Scientist: The target is a DUF1149 family protein from Enterococcus faecium: MKVIREKIQVEEFSYFKISYSDGEETILSLTLKKNHEDFYELYLHVYLILENCQFVGTMSQRFSLQAENPTEERQLIYQEISFSLINELLKSFFKLIKCLVYEITEITFDEPGIKLSFIFE

The starting nanobody, numbered sequentially along its chain, is: QVQLQESGGGLVQPGGSLRLSCAASGSLSSSSAVGWYRQVPGKERELVATILPGGILLFADSARGRFTISRGNAKNTVYLQMNNLKPEDTAVYYCWSYDGGRGGVETWGQGTQVTVSS

Predicted starting complex, target first:
């Protein structure tokens, strides 16, 4: 199975300074959408709560699968997306988020930026 | 090997709600994905919602905003709360788990029927 991936699109990524977190927790969630034109879109929805700030955003990554044999052609018909593929796409999102958070917090607080770590790394 | 058992299916009217439960016979590791697929007769199983490692939620587009998924702490139970149900949600719902730490072992429940009909 060949995976053809497009560049990540940042749909929205907003930064908010906060003085206090009112019991809110960080939520990261994904939406998988199949388009009629044989491609998929994976959306990452970000609600990131840190000590003195929060980030809210949506990022997307378009990809398609290309079967290389009859068994894989059957898998495409049945729309089976492997867990390992989702995990690889998620790592790409995390790389971008870590960069954005680091740069924005460094500028905002005039000190070394916040370095995030995600379980999948 | 973990065994999965679904419950909570039934008949509901359009716009109604149901809560599905999945009980695991053993511990689901933190490196496992666990969630729900559904199948309409004559079609293959399709994703509904999954909890990935790290607590990251994955939804099919059709479920986003209407369904929620959560995990109970003590019993290795997974819940699917389905709101604003539509006739196209009629299917057999299967609990599913994937353990990448054990060489990619998949486990499926026996399924529970959800019927949305006026």
């Amino acid at each position: 199975m060949k995976v053809i991936r497009e560049k990540i699109q940042v749909e929205e990524f907003s930064y908010f300074k906060i003085s206090y977190s009112d019991g809110e927790e960080t939520i990261l969630s994904l939406t998988l959408k199949k388009n009629h034109e044989d491609f998929y879109e994976l959306y990452l929805h970000v609600y990131l709560i840190l000590e003195n700030c929060q980030f809210v955003g949506t990022m997307s990554q378009r990809f398609s699968l290309q079967a290389e044999n009859p068994t894989e052609e059957r898998q495409l018909i049945y729309q089976e997306i492997s867990f390992s593929l989702i995990n690889e796409l998620l790592k790409s999102f995390f790389k971008l988020i870590k960069c954005l958070v680091y740069e924005i917090t460094e500028i905002t607080f005039d000190e070394p930026g916040i370095k995030l770590s995600f379980i999948f790394e | 090997q973990v065994q999965l058992q679904e419950s909570g299916g039934g008949l509901v009217q359009p716009g109604g709600s149901l809560r599905l439960s999945c009980a695991a016979s053993g511990s689901l590791s933190s490196s496992s994905a666990v969630g729900w697929y559904r199948q309409v007769p004559g079609k293959e199983r399709e994703l509904v919602a999954t909890i990935l490692p790290g607590g990251i939620l994955l939804f099919a587009d059709s479920a986003r905003g209407r369904f929620t998924i959560s995990r109970g702490n003590a019993k290795n139970t997974v819940y699917l709360q389905m709101n604003n149900l539509k006739p196209e949600d009629t299917a057999v719902y299967y609990c599913w788990s994937y353990d990448g730490g054990r060489g990619g072992v998949e486990t499926w429940g026996q399924g529970t029927q959800v019927t949305v009909s006026s």

Colleague: All structures and effects on binding here are computed predictions, not measurements.

Scientist: Do A33M in CDR1 and F59L in CDR2 together reduce the binder's affinity for the target?

Colleague: Yes, predicted affinity falls sharply. Binder Met33 rests against target Phe83 as alanine does, and Leu59 keeps the backbone hydrogen bonds to target Leu30 and Leu32. Binder Tyr98 loses contact with Phe83, but that hardly explains so large a drop.

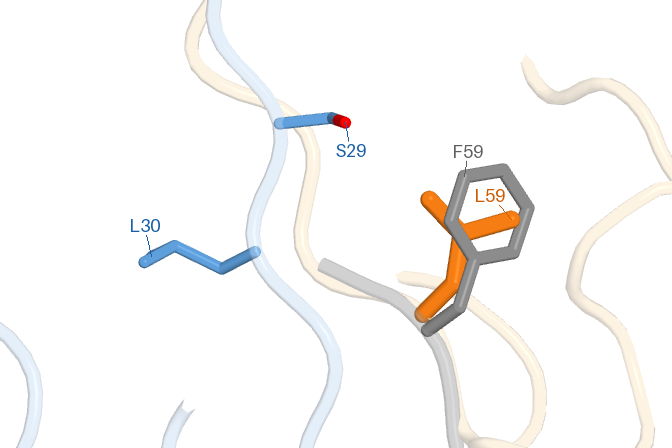
F59L is shown near target Ser29 and Leu30, with the old side chain gray, the new one orange and target residues blue. These views use one predicted model apiece and draw its polar contacts as dashes; the text goes by what most predictions agree on, which may be fewer bonds.

Scientist: Would the binder bind better or worse after L57E in CDR2 and Y98D in CDR3?

Colleague: Better, by prediction. Glu57 keeps the backbone hydrogen bond to target Leu30 but loses the one to Leu28, and Asp98 only grazes target Phe83, which the tyrosine leans on. Nearby, binder Leu58 gains contact with target Thr31 and Leu32, so CDR2 may sit better along that strand. Neither substitution can be credited alone, and both join the running best.

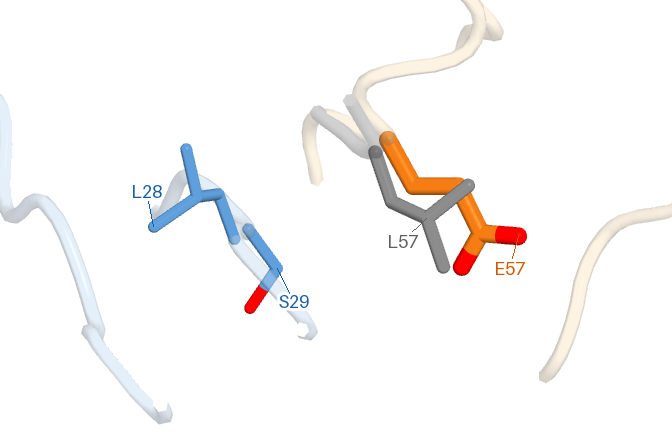
L57E is shown with target Leu28 and Ser29.

Scientist: Do L52V and I56L, both in CDR2, disrupt association with the target?

Colleague: Yes, modelled association is badly disrupted. Val52 still meets target Phe83 and adds Phe120. Binder Ile56 lies against a hydrophobic patch of target Leu28, Leu30, Leu90, Phe94 and Phe120, and leucine there loses Phe94 as well as neighbouring Ser29. Side-chain shape may matter as much as greasiness, though the valine could share the blame.

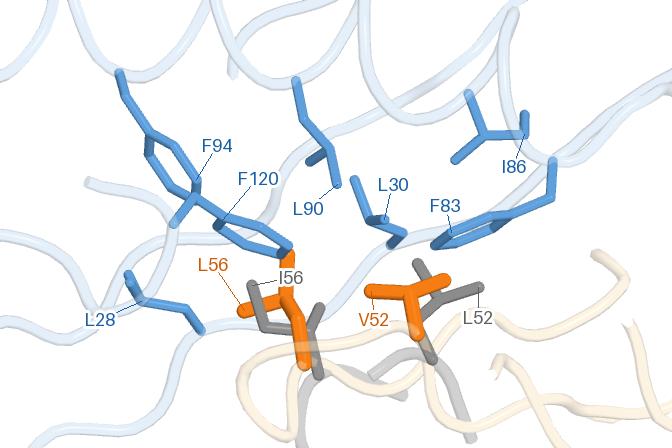
I56L and L52V are shown with target Leu28, Leu30, Phe83, Leu90, Phe94 and Phe120.

Scientist: Would P53S in CDR2 and E106D in CDR3 help or hurt the interaction?

Colleague: Neither, really, in the prediction. Binder Pro53 only brushes target Phe120, and serine has no lasting contact. Asp106, like the glutamate, leaves a negative charge near target Glu80. The running best stays.

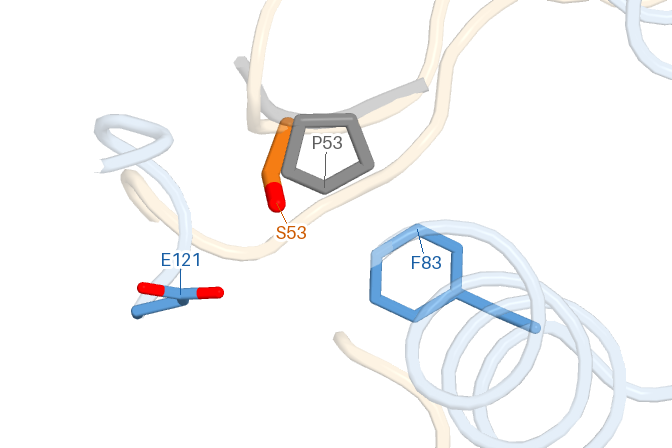
P53S is shown with target Phe83 and Glu121.

Scientist: Do I56T and E57A in CDR2 leave affinity intact?

Colleague: No, predicted affinity drops steeply, and the binder cannot be placed reliably. Threonine is smaller and more polar than Ile56, so it probably suits the target's hydrophobic patch poorly. Alanine could in principle keep Glu57's backbone bond to target Leu30, but its effect isn't isolated.

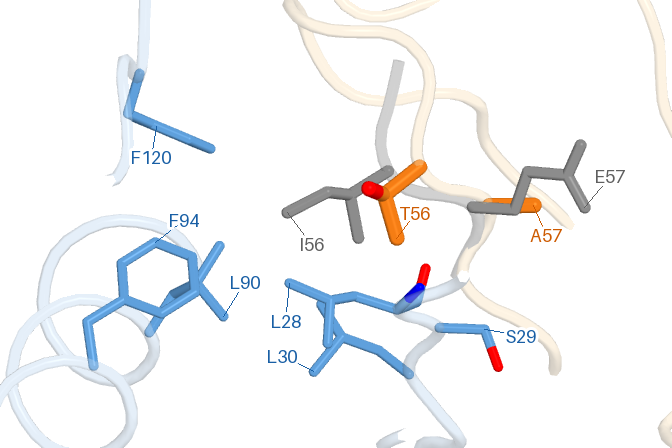
I56T and E57A are laid onto the earlier design's pose, near target Leu28, Leu30, Leu90, Phe94 and Phe120.

Scientist: Is the W96N variant, at the base of CDR3, worth pursuing for binding?

Colleague: Yes, it is predicted to bind better. The tryptophan just skims target Glu80, and asparagine has no steady contact, so the gain seems indirect. Binder Asp98 now hydrogen-bonds to the backbone of target Phe83, and binder Leu58 trades target Leu32 for Ile86. Removing the bulky ring may let the binder settle against that helix. W96N is carried forward.

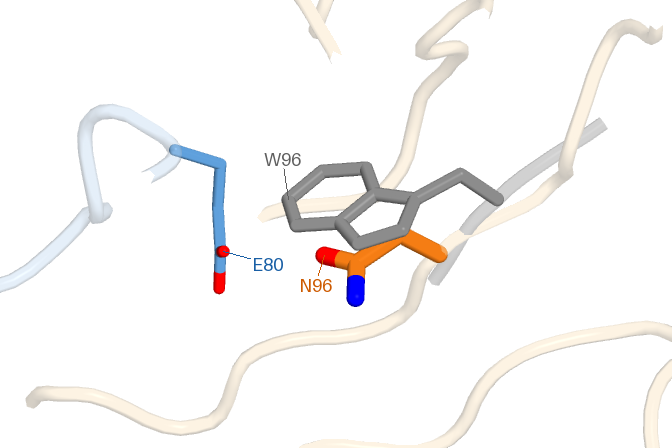
W96N is shown with target Glu80.

Scientist: Do G54D in CDR2 and D98E in CDR3 reduce affinity?

Colleague: No, computed affinity stays about the same. Asp54 rests on target Ile119 and Phe120, which glycine scarcely reaches. Glu98 keeps the contacts with target Phe83 and adds hydrogen bonds to Ser84. Burying charged groups has a cost, which may offset the extra contacts. Neither is kept.

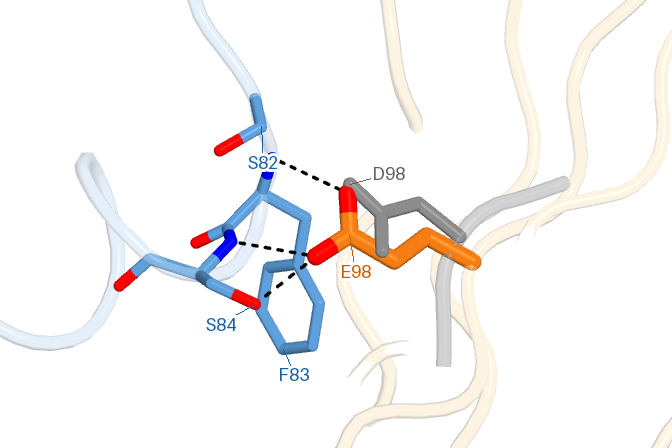
D98E is shown with target Ser82, Phe83 and Ser84.

Scientist: Would the binder bind better or worse after V105T in CDR3?

Colleague: Neither, it is expected to be similar. Valine and threonine are close in shape, and neither holds a contact with the target here. The running best is unchanged.

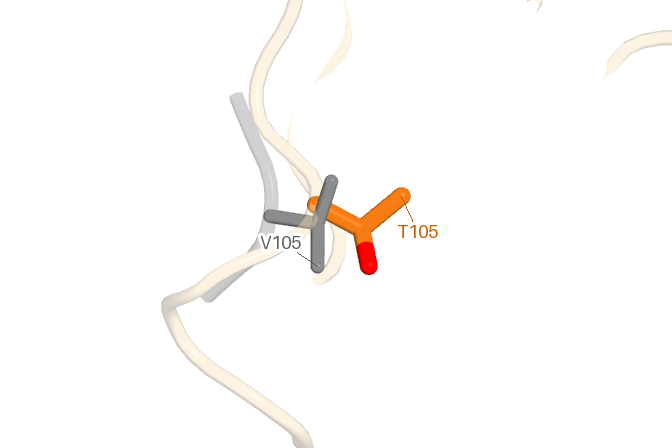
V105T is shown with no target residue close enough to draw.

Scientist: Do L52F in CDR2 and G100L in CDR3 disrupt association?

Colleague: No, the prediction has association promoted. Binder Leu52 touches only target Phe83, whereas phenylalanine also reaches Leu30, Ile86 and Asn87, spanning strand and helix. Leu100 lies against target Ser84 and Asn87, where glycine only grazes the helix. Binder Tyr37, Leu47 and Thr50 also close around Phe83, although Asp98 loses its bond to that backbone. Fuller nonpolar packing probably explains the gain, and the pair enters the running best.

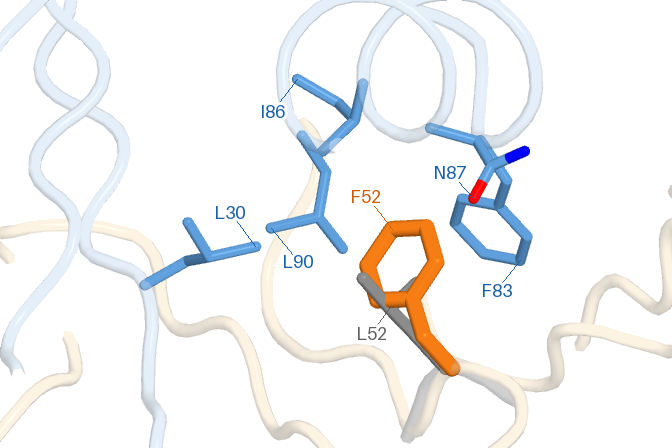
L52F is shown with target Leu30, Phe83, Ile86, Asn87 and Leu90.

Scientist: Would F52H and L100K, at those same positions, help or hurt?

Colleague: Hurt, according to the prediction. His52 keeps target Phe83 and Ile86 but loses Leu30 and Asn87. Lys100 gives up Ser84 and Asn87 and only brushes Phe83, while binder Tyr37 and Leu47 come away from that ring. More polar side chains seem to fill this space less well, though their separate effects are unknown.

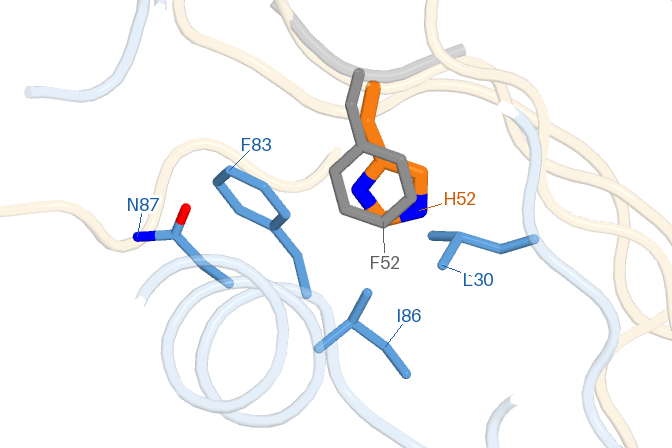
F52H is shown with target Leu30, Phe83, Ile86 and Asn87.

Scientist: Do G35P in CDR1 and L58D in CDR2 leave affinity intact?

Colleague: No, predicted affinity plunges, and no trustworthy pose emerges. Binder Leu58 sits among target Leu30, Leu32 and Ile86, where aspartate would bury a charge. Binder Gly35 is only just in reach of target Phe83, but proline there could distort the nanobody's own strand. Either could be responsible.

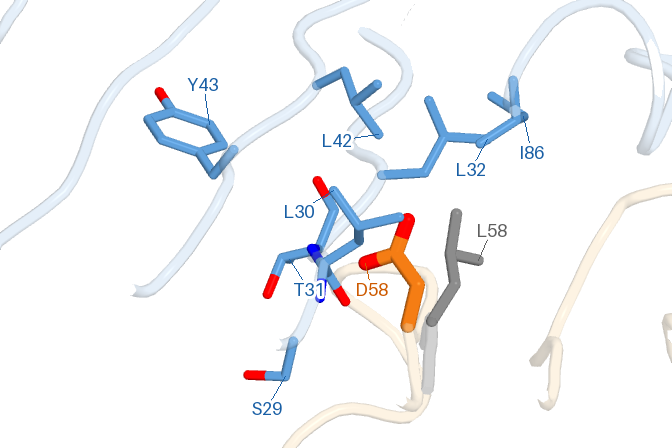
L58D is laid onto the earlier design's pose, near target Leu30, Thr31, Leu32, Leu42 and Ile86.

Scientist: Is the S30Y variant in CDR1 worth pursuing?

Colleague: Not for binding, which is predicted to be unchanged. Tyrosine rests on target Phe120, which the serine hardly meets, but this contact appears too peripheral to matter. The binder keeps Ser30.

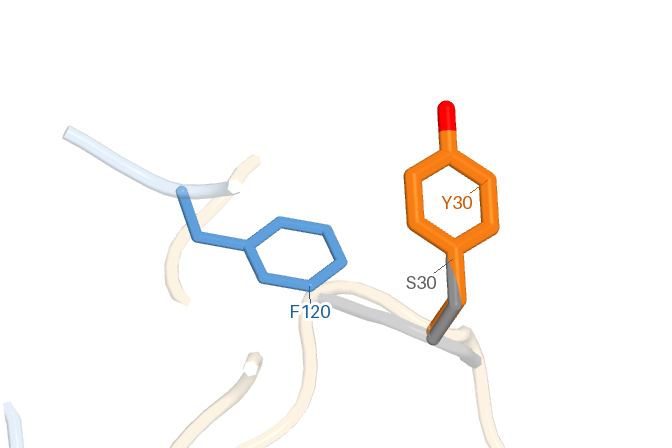
S30Y is shown with target Phe120.

Scientist: Do P53I and L58F in CDR2 reduce affinity?

Colleague: Yes, computed affinity is far lower, and the binder's placement becomes uncertain. Phenylalanine may be too bulky for the space Leu58 fills between target Leu30, Leu32 and Ile86. Isoleucine replaces the proline that touches target Phe120 and could alter the loop, although serine is tolerated there in an earlier variant.

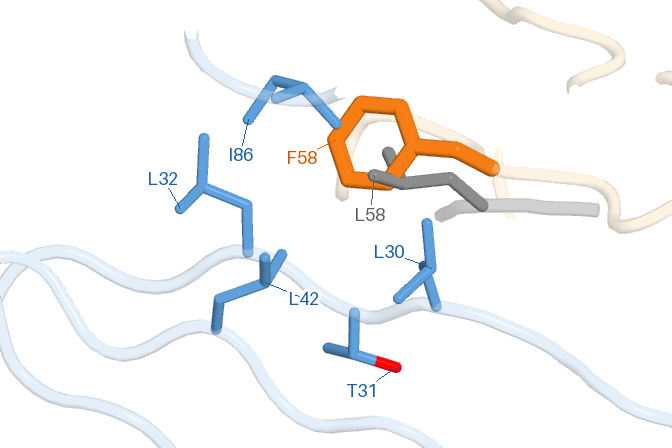
L58F is shown with target Leu30, Thr31, Leu32, Leu42 and Ile86.

Scientist: Would the binder bind better or worse after L58V alone?

Colleague: Neither, predicted binding is similar. Valine keeps target Leu30 and Ile86 but loses Leu32. Binder Phe52 and Ile56 slip off target Leu30, while Leu100 gains target Phe83 and Phe120. A smaller aliphatic side chain seems acceptable here, but Leu58 stays.

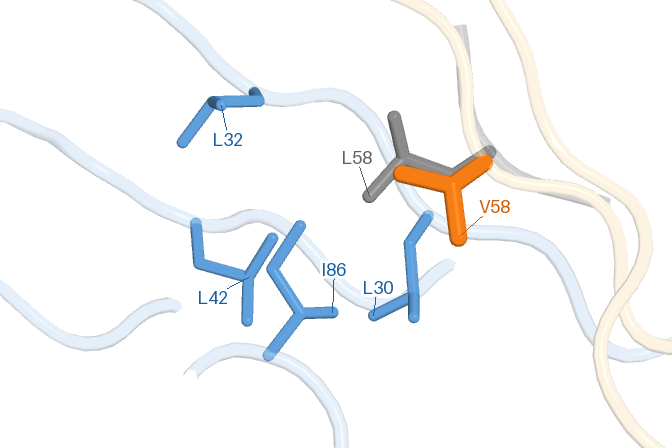
L58V is shown with target Leu30, Leu32, Leu42 and Ile86.

Scientist: Does D98G in CDR3 disrupt association?

Colleague: No, modelled association is essentially unaffected. In the running best, Asp98 touches target Phe83 and hydrogen-bonds to Ser84. Glycine loses those bonds and only skims Phe83, which binder Leu100 now contacts. The bonds appear dispensable, though with no gain, Asp98 remains.

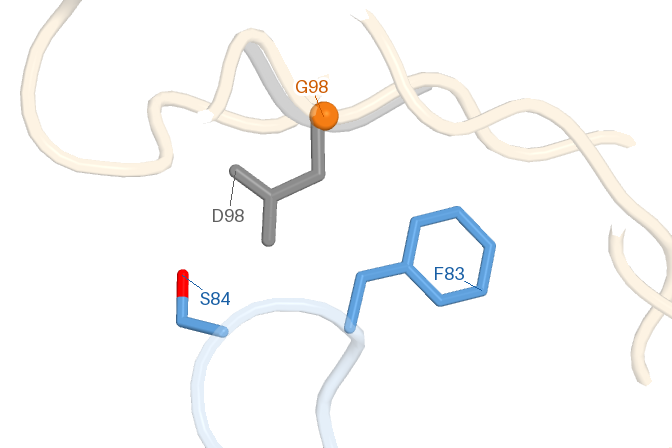
D98G is shown with target Phe83 and Ser84.

Scientist: Would I56Y and E57G in CDR2 help or hurt?

Colleague: Hurt, and heavily, in the prediction, with no dependable pose. Tyrosine may not fit where Ile56 meets target Leu28, Leu30, Leu90 and Phe94. Glycine could also loosen the backbone where Glu57 bonds to target Leu30. The two effects can't be separated.

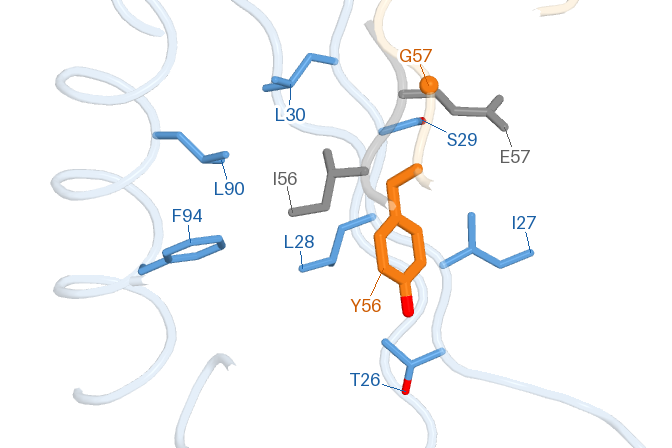
I56Y and E57G are laid onto the earlier design's pose, near target Leu28, Leu30, Leu90 and Phe94.

Scientist: Which design is best overall?

Colleague: The one carrying L52F, L57E, W96N, Y98D and G100L, which is predicted to bind far better than the start, with a confidently modelled interface: QVQLQESGGGLVQPGGSLRLSCAASGSLSSSSAVGWYRQVPGKERELVATIFPGGIELFADSARGRFTISRGNAKNTVYLQMNNLKPEDTAVYYCNSDDLGRGGVETWGQGTQVTVSS

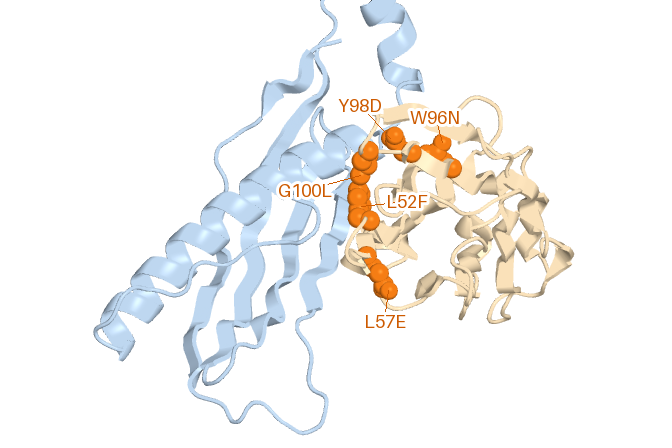
The final complex is shown with the target pale blue, the binder pale orange and side chains that differ from the start as orange spheres.

Scientist: So what does this target want from a binder?

Colleague: The predictions favor backbone pairing along its strand, with binder Glu57, Phe59 and Asp61 bonding to target Leu30 and Leu32, supported by well-fitted hydrophobic side chains. They favor isoleucine at binder position 56, against target Leu28, Leu30, Leu90 and Phe94, and leucine or valine at 58. On the helix, target Phe83 is surrounded by binder Ala33, Tyr37, Leu47, Thr50 and Phe52. Phe52 and Leu100 are favored as a pair, and asparagine is preferred to tryptophan at 96.

They argue against replacing Ile56, putting charge or an aromatic ring at 58, making 52 and 100 polar, or combining A33M with F59L, though all that evidence comes from paired substitutions. Extra contacts with target Phe120 or hydrogen bonds to Ser84 bring no clear predicted gain.